# Minibinder mutations against a DUF2726 domain-containing protein

The target was a DUF2726 domain-containing protein from Posidoniimonas corsicana.

Target sequence: MPKRSPLLDSDSRSPYSPQPRLISAGELRFYHTVLEPGFGNRFYIGVQVPMTAVLRVDEDQWDRAAGRKIRQKRFDFVLAYPKTFRIAAVIELDDLTHRSPSRRRRDRFVEEALLQAGVLLVRIPVYRKYDAKRIRAMIQRRLREHRTRKNTA

Starting binder, the first reference: MFSGMSEKELDALAESFWKELQRRHKENTGSGKPLKIDREAFRSFARTSDEADVMMAIDMLAKQ

Backbone model:
């Protein structure tokens, strides 16, 4: 076994380093100003939730386009009922100051997939200053309307 | 809200919302300050959102 110098080992670097935080600064601001104050007592608020935790893909579709489109993707926020962890809504923040063509294609796919699965999607633009009361009221309205549609089916 | 509309109708509606955003922004800030919203990003949001939600977004974005 060759001898090793500690100084030579000090030049080795791990390919891993920690992320500075779980979510972006913009997502953190939305969480603290809108979501947690309005919904934290009534819902579990998931962040960066894998799409596969919300959308179930049939076993025979997993290795095809439907499975590939969701395997490595995440939703910004998910509201779930705290007793059952049933999904109440997916909430996505839209940065309308810039959006790549690939992000636009993702957005259309996500909308169609959630609609077909019967999962409520609420898209909210990123604002410099949120009117938190109006946005919470809008989310509450969408939740009520979605429950009503499911109950009358 | 936009269920049953053709792609051409959705495109026209999204453009009408975009024009309204530009108009309100100009009213709020005058002609010297550019609107910092990407047209295609906004139109994509508008095509996939409830009309009431789009109008709320226009109100908030036009003031920024």
């Amino acid at each position: 076994m060759p001898k090793r110098s500690p100084l030579l080992d000090s030049d080795s670097r791990s390919p891993y380093s920690p992320q500075p935080r779980l979510i972006s600064a913009g997502e953190l601001r939305f969480y603290h100003t809108v979501l947690e104050p309005g919904f934290g007592n009534r819902f579990y608020i998931g962040v960066q939730v894998p799409m596969t935790a919300v959308l179930r893909v049939d076993e025979d579709q997993w290795d095809r386009a439907a499975g590939r489109k969701i395997r490595q993707k995440r939703f910004d926020f998910v509201l779930a009922y705290p007793k059952t962890f049933r999904i109440a809504a997916v909430i996505e923040l839209d940065d309308l100051t810039h959006r790549s063509p690939s992000r636009r294609r993702r957005d259309r796919f996500v909308e169609e997939a959630l609609l077909q699965a019967g999962v409520l999607l609420v898209r909210i633009p990123v604002y410099r200053k949120y009117d938190a009361k109006r946005i919470r009221a809008m989310i509450q309205r969408r939740l009520r309307e979605h429950r009503t549609r499911k109950n009358t089916a | 809200m936009f269920s049953g509309m053709s792609e051409k109708e959705l495109d026209a509606l999204a453009e009408s919302f975009w024009k309204e955003l530009q108009r309100r922004h100009k009213e709020n800030t005058g002609s010297g300050k550019p609107l910092k919203i990407d047209r295609e990003a906004f139109r994509s949001f508008a095509r996939t959102s409830d009309e009431a939600d789009v109008m709320m977004a226009i109100d908030m974005l036009a003031k920024q």

All structures and effects here were computed rather than measured, by comparing how a prediction model rated each interface.

## F45M and Q64F

With binder mutations F45M and Q64F, predicted affinity fell. In helix 2, F45 had rested against target L96, R123 and P125, whereas methionine kept only P125. At the C-terminus, F64 still touched target R128 but lost glutamine's hydrogen bond to that backbone and its contact with Y127. Either loss could have contributed, and neither mutation was kept.

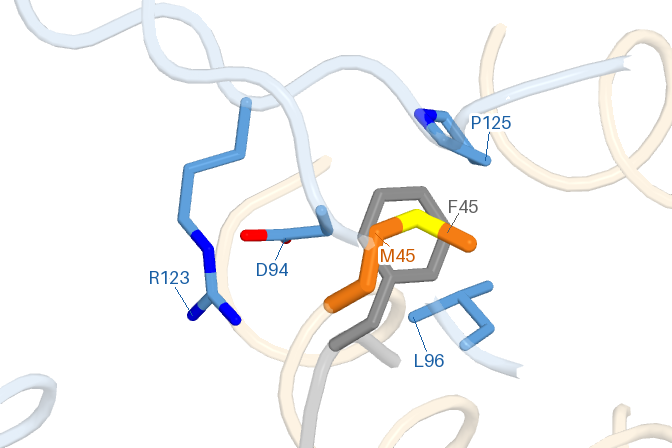
F45M near target L96, R123 and P125, with the old side chain gray, the new one orange and target residues blue. Each close-up shows one of several predicted models, with close polar atoms joined by dashes; only those that persist from model to model count as bonds in the text.

## D38L, E40R, A41V and F45M

Combining D38L, E40R, A41V and F45M lowered predicted affinity sharply. In the reference, loop residue D38 formed a backbone hydrogen bond with target L96, A41 and F45 lay against that leucine, and E40 touched target R104. The model could not place the variant reliably, so its contacts gave no explanation. The reference stayed.

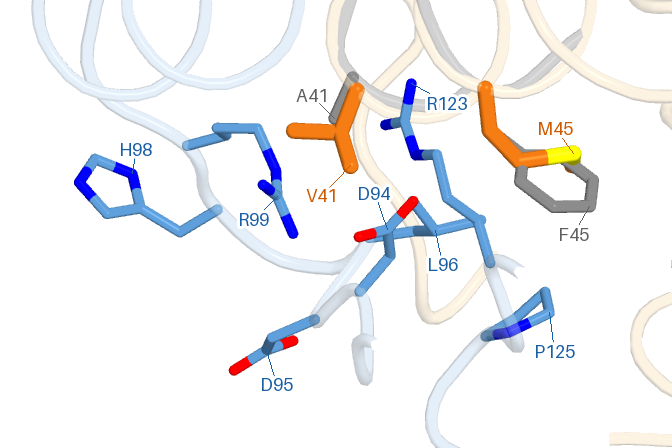
F45M and A41V overlaid on the reference pose, near target L96, R123 and P125.

## A41W and M56F

A41W with M56F brought a large fall in predicted affinity and was dropped. A41 had sat against target L96, and M56, in helix 3, against target R134, I135 and M138. Bulky rings may have crowded either site, but no dependable complex emerged to show it.

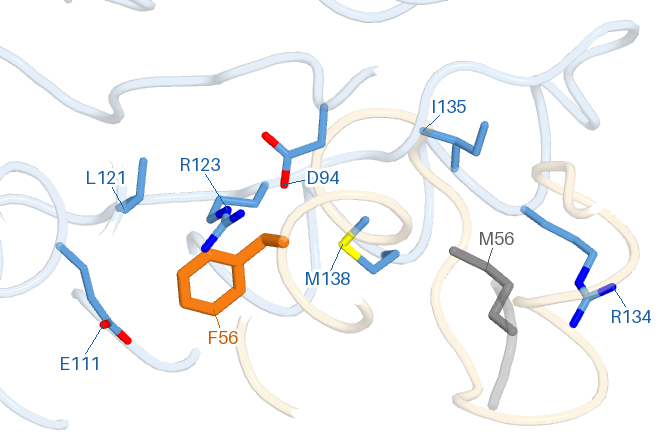
M56F overlaid on the reference pose, near target R134, I135 and M138.

## F42K, D53N, M60Q and Q64M

For F42K, D53N, M60Q and Q64M together, predicted affinity fell steeply. Asparagine removed the charge behind D53's salt bridges to target R141 and R142, while glutamine put a polar group where M60 had met target Y127 and I135. Both were plausible costs, although the uncertain pose left the cause open. All four were discarded.

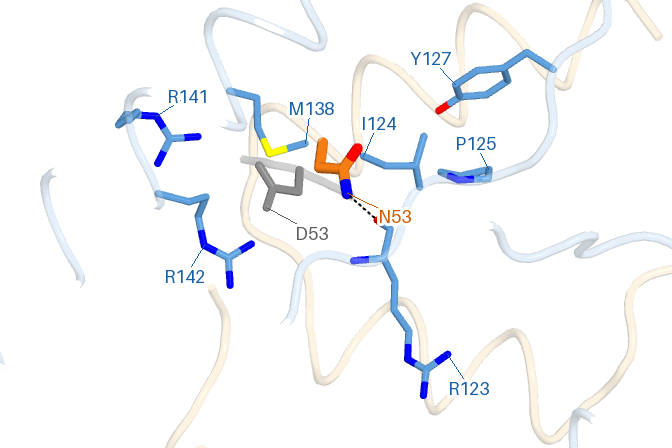
D53N near target M138, R141 and R142.

## L35P and M60I

L35P and M60I raised predicted affinity. Binder loop position 35 had no stable target contact with either residue. In helix 3, M60 had touched target Y127, D131, R134 and I135, while I60 kept only Y127. Elsewhere, binder D50 no longer sat near the like-charged target E145. The contacts did not clearly explain the rise, though proline may have stiffened the loop. This design became the reference.

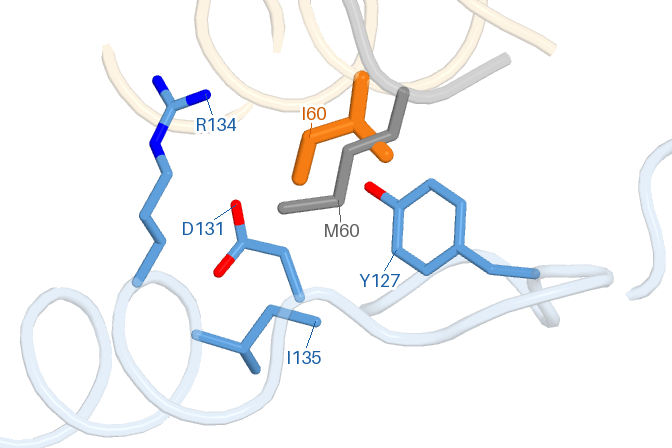
M60I near target Y127, D131, R134 and I135.

## F2L, D38N, F42V and Q64M

After F2L, D38N, F42V and Q64M, predicted affinity was far lower. In the reference, F2 touched target E111, F42 grazed L96, and D38 and Q64 hydrogen-bonded to the target backbone at L96 and K129. Methionine has no side-chain group suited to such a bond, but the variant's placement was too uncertain to assign a cause. It was set aside.

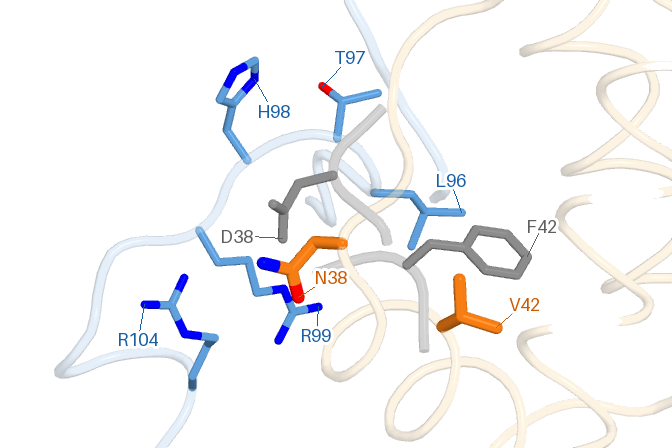
D38N and F42V near target L96, H98 and R99.

## D53S and I60R

The pair D53S and I60R caused a large drop in predicted affinity. Serine replaced the salt bridges to target R141 and R142 with a hydrogen bond to R141. R60 kept the contact with target Y127 and bonded to the K129 backbone, a bond that binder Q64 lost. Removing an acid and adding a base probably suited this arginine-rich surface poorly. Neither was retained.

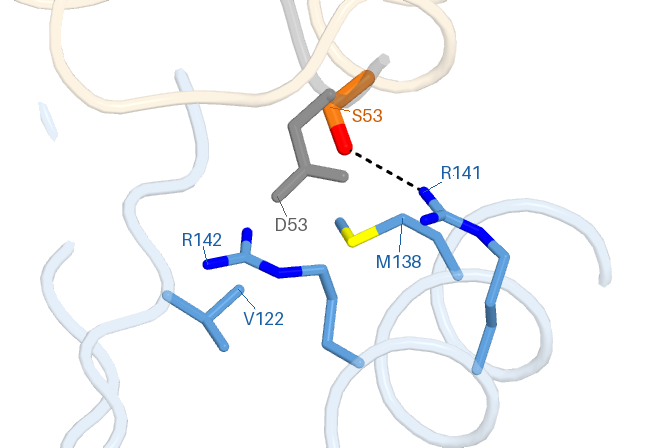
D53S near target M138, R141 and R142.

## S44D, F45W, S49Q and D50T

Predicted affinity, with S44D, F45W, S49Q and D50T in place, rose. In helix 2, D44 added a salt bridge to target R104, which serine had only touched. W45 preserved phenylalanine's contacts with target D94, L96, R123 and P125 and added a hydrogen bond to the R123 backbone, something an indole NH can offer and a phenyl ring cannot. Loop residues Q49 and T50 only brushed the target.

Elsewhere, binder T48 gained a hydrogen bond to target E111 and I60 reached I135, while D53 lost its bridge to R142. The new bonds plausibly helped, but no mutation was tested alone. All four entered the reference.

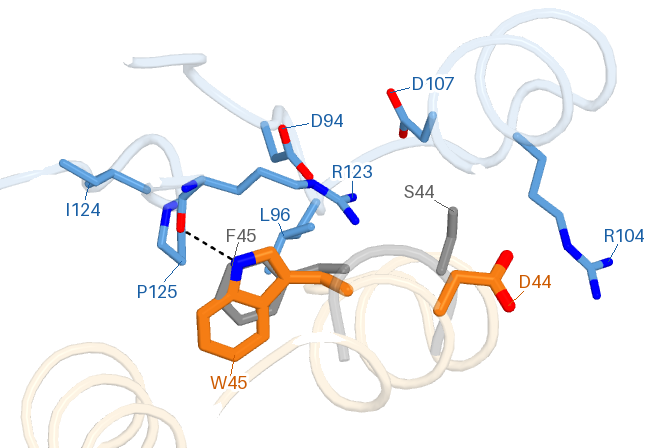
F45W and S44D near target D94, L96, R104, R123 and P125.

## E40D, A41R, I60S and Q64E

With E40D, A41R, I60S and Q64E, predicted affinity fell. D40 gained a salt bridge to target R99. R41 gained one to target D107 but also approached the like-charged R103 and R123. S60 kept target Y127 while losing D131 and I135, and E64 preserved the bond to the R128 backbone. Repulsion and lost packing may have outweighed the new bridges. The reference was unchanged.

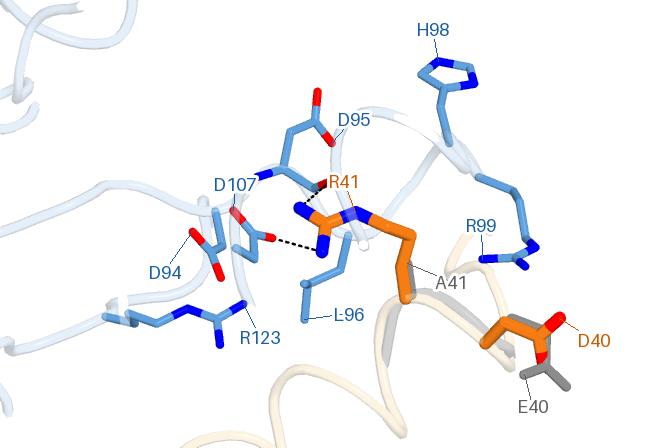
A41R and E40D near target L96, R99, D107 and R123.

## A41K, Q49L, I60Y and L61P

A41K, Q49L, I60Y and L61P sent predicted affinity far down and were rejected. I60 and L61 had both leaned on target Y127. Proline could have distorted helix 3, and K41 added positive charge near target arginines, but without a trustworthy pose these remained guesses.

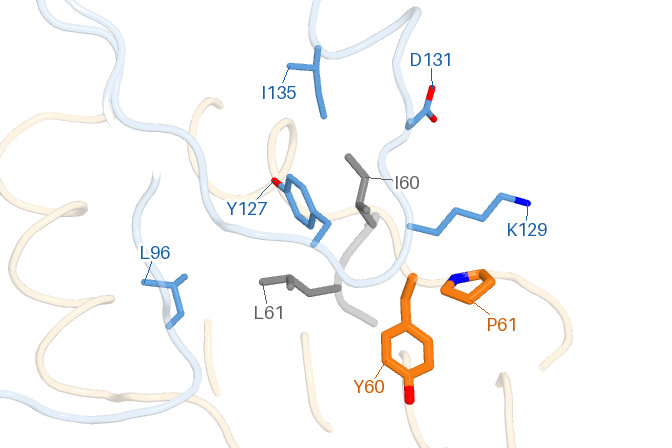
I60Y and L61P overlaid on the reference pose, near target Y127, D131 and I135.

## T48S and A52E

T48S and A52E left predicted affinity about level. Serine kept threonine's hydrogen bonds to target E111 and R123 but no longer packed against E111. In helix 3, E52 formed a salt bridge to target R141 where alanine had made no lasting contact. The extra bridge brought no net benefit, and the reference stood.

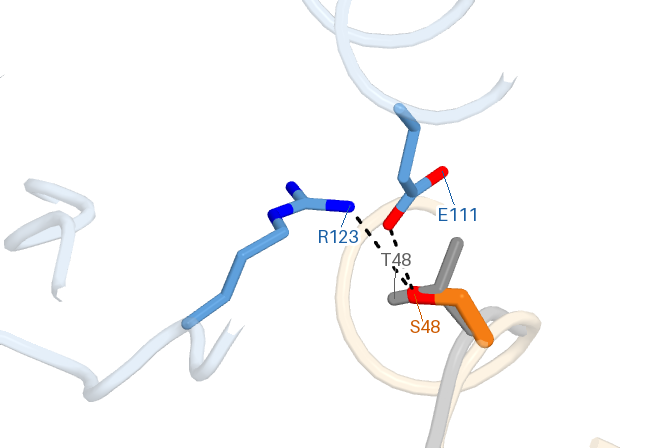
T48S near target E111 and R123.

## S3K and K19E

Under S3K and K19E, predicted affinity hardly moved. Neither the binder's N-terminal loop position nor its helix 1 position contacted the target consistently, before or after, which probably explained the tolerance. Neither mutation was adopted.

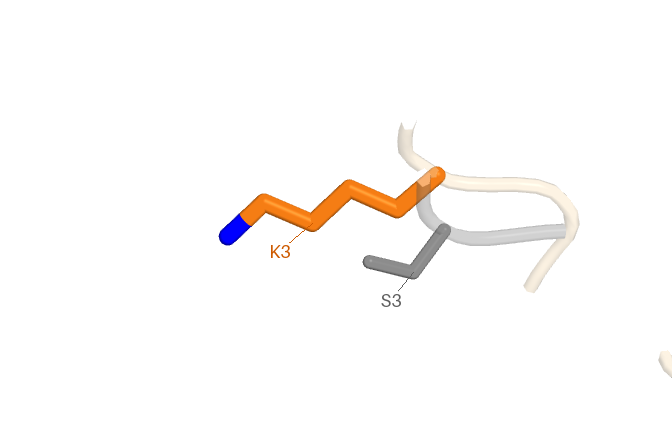
S3K, with no target residue close enough to be drawn.

## E40Q and D53K

E40Q with D53K produced a steep fall in predicted affinity. Q40 still touched target R99, but K53 lost the salt bridge to target R141 and put a positive charge beside R142. Binder W45 also traded its hold on target R123 for a hydrogen bond to D94. The charge reversal was the likelier cause, consistent with the other designs lacking D53. The pair was dropped.

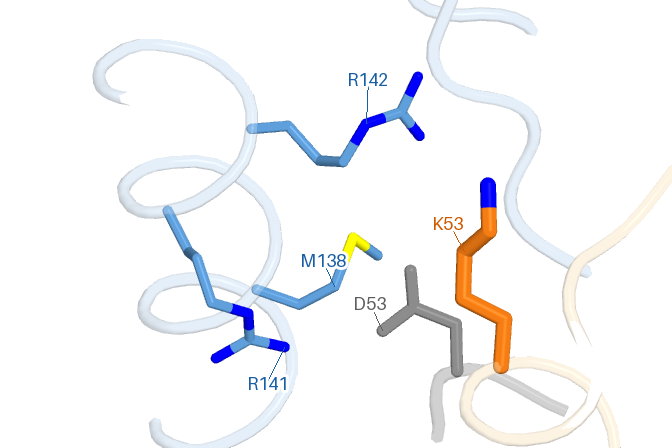
D53K near target M138, R141 and R142.

## T50I and L61I

T50I and L61I made little difference to predicted affinity. Loop position 50 still only skimmed target R141, and I61 lay against target Y127 as leucine had, suggesting that either aliphatic shape served. The reference was retained.

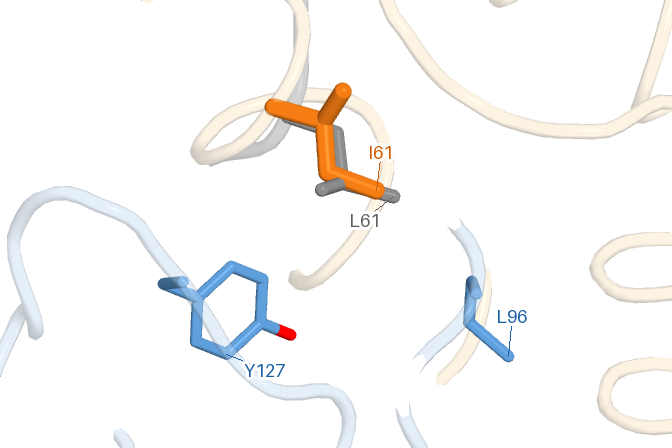
L61I near target L96 and Y127.

## A14L, K26A, A41D and T48G

With A14L, K26A, A41D and T48G, predicted affinity held steady. The two helix 1 positions stayed clear of the target. D41 kept alanine's contact with target L96, adding salt bridges to R99 and R104 and backbone hydrogen bonds at H98 and R99. Binder D44 switched from R104 to R99 and R108, while G48 lost the bonds to target E111 and R123. Gains and losses may have cancelled, and nothing was carried forward.

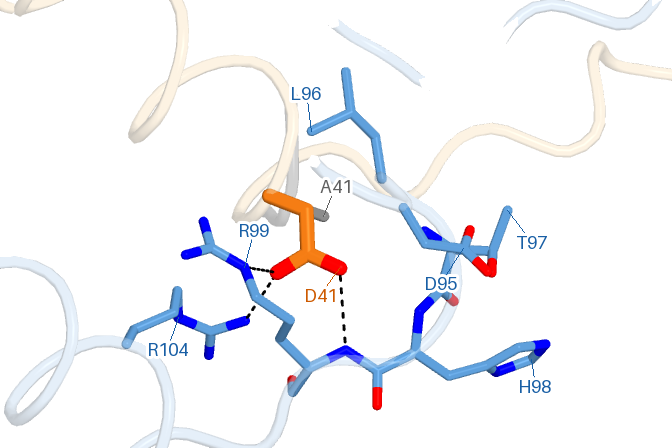
A41D near target L96, H98, R99 and R104.

## R43K and T48S

R43K and T48S gave essentially unchanged predicted affinity. Binder position 43 made no consistent target contact either way. S48 bonded to target E111 but no longer to R123, while binder D44 gained salt bridges to R108 and R123, perhaps compensating. The reference remained.

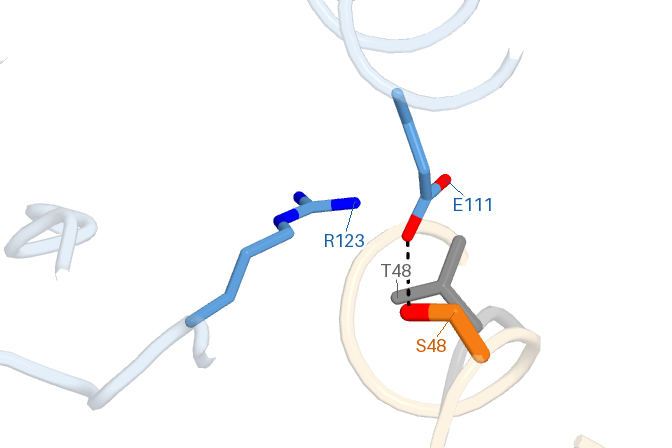
T48S near target E111 and R123.

## Final design and target preferences

The best design carried L35P, S44D, F45W, S49Q, D50T and M60I. Its predicted affinity was far above the starting binder's, and its interface was modelled with confidence.

Final sequence: MFSGMSEKELDALAESFWKELQRRHKENTGSGKPPKIDREAFRDWARTQTEADVMMAIDILAKQ

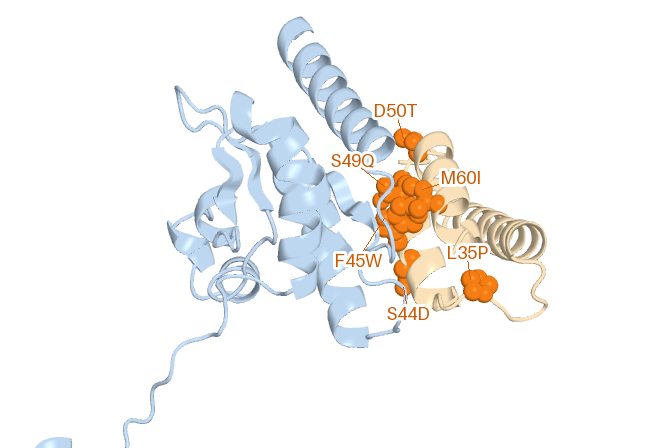
The final complex, with the target pale blue, the binder pale orange and side chains that differ from the start as orange spheres.

The predictions favored hydrophobic anchors flanked by acids facing the target's arginines. Around binder helix 2, this meant a large aromatic at 45, with tryptophan against target L96, R123 and P125, an acid at 44 for R104, and a backbone bond from 38 to L96. Position 41 accommodated alanine or aspartate. A hydroxyl at 48 reached target E111, though it was dispensable in the design carrying D41.

In and after helix 3, the favored arrangement paired binder D53 with target R141 and D59 with R134, laid M56 on M138, set aliphatic residues at 60 and 61 against Y127, and bonded Q64 to the R128 backbone.

The predictions argued against removing the acid at 53, methionine at 45, bulkier hydrophobic or basic residues at 41, and polar or charged residues at 60. These mutations always came in combinations, so each individual preference remained an inference.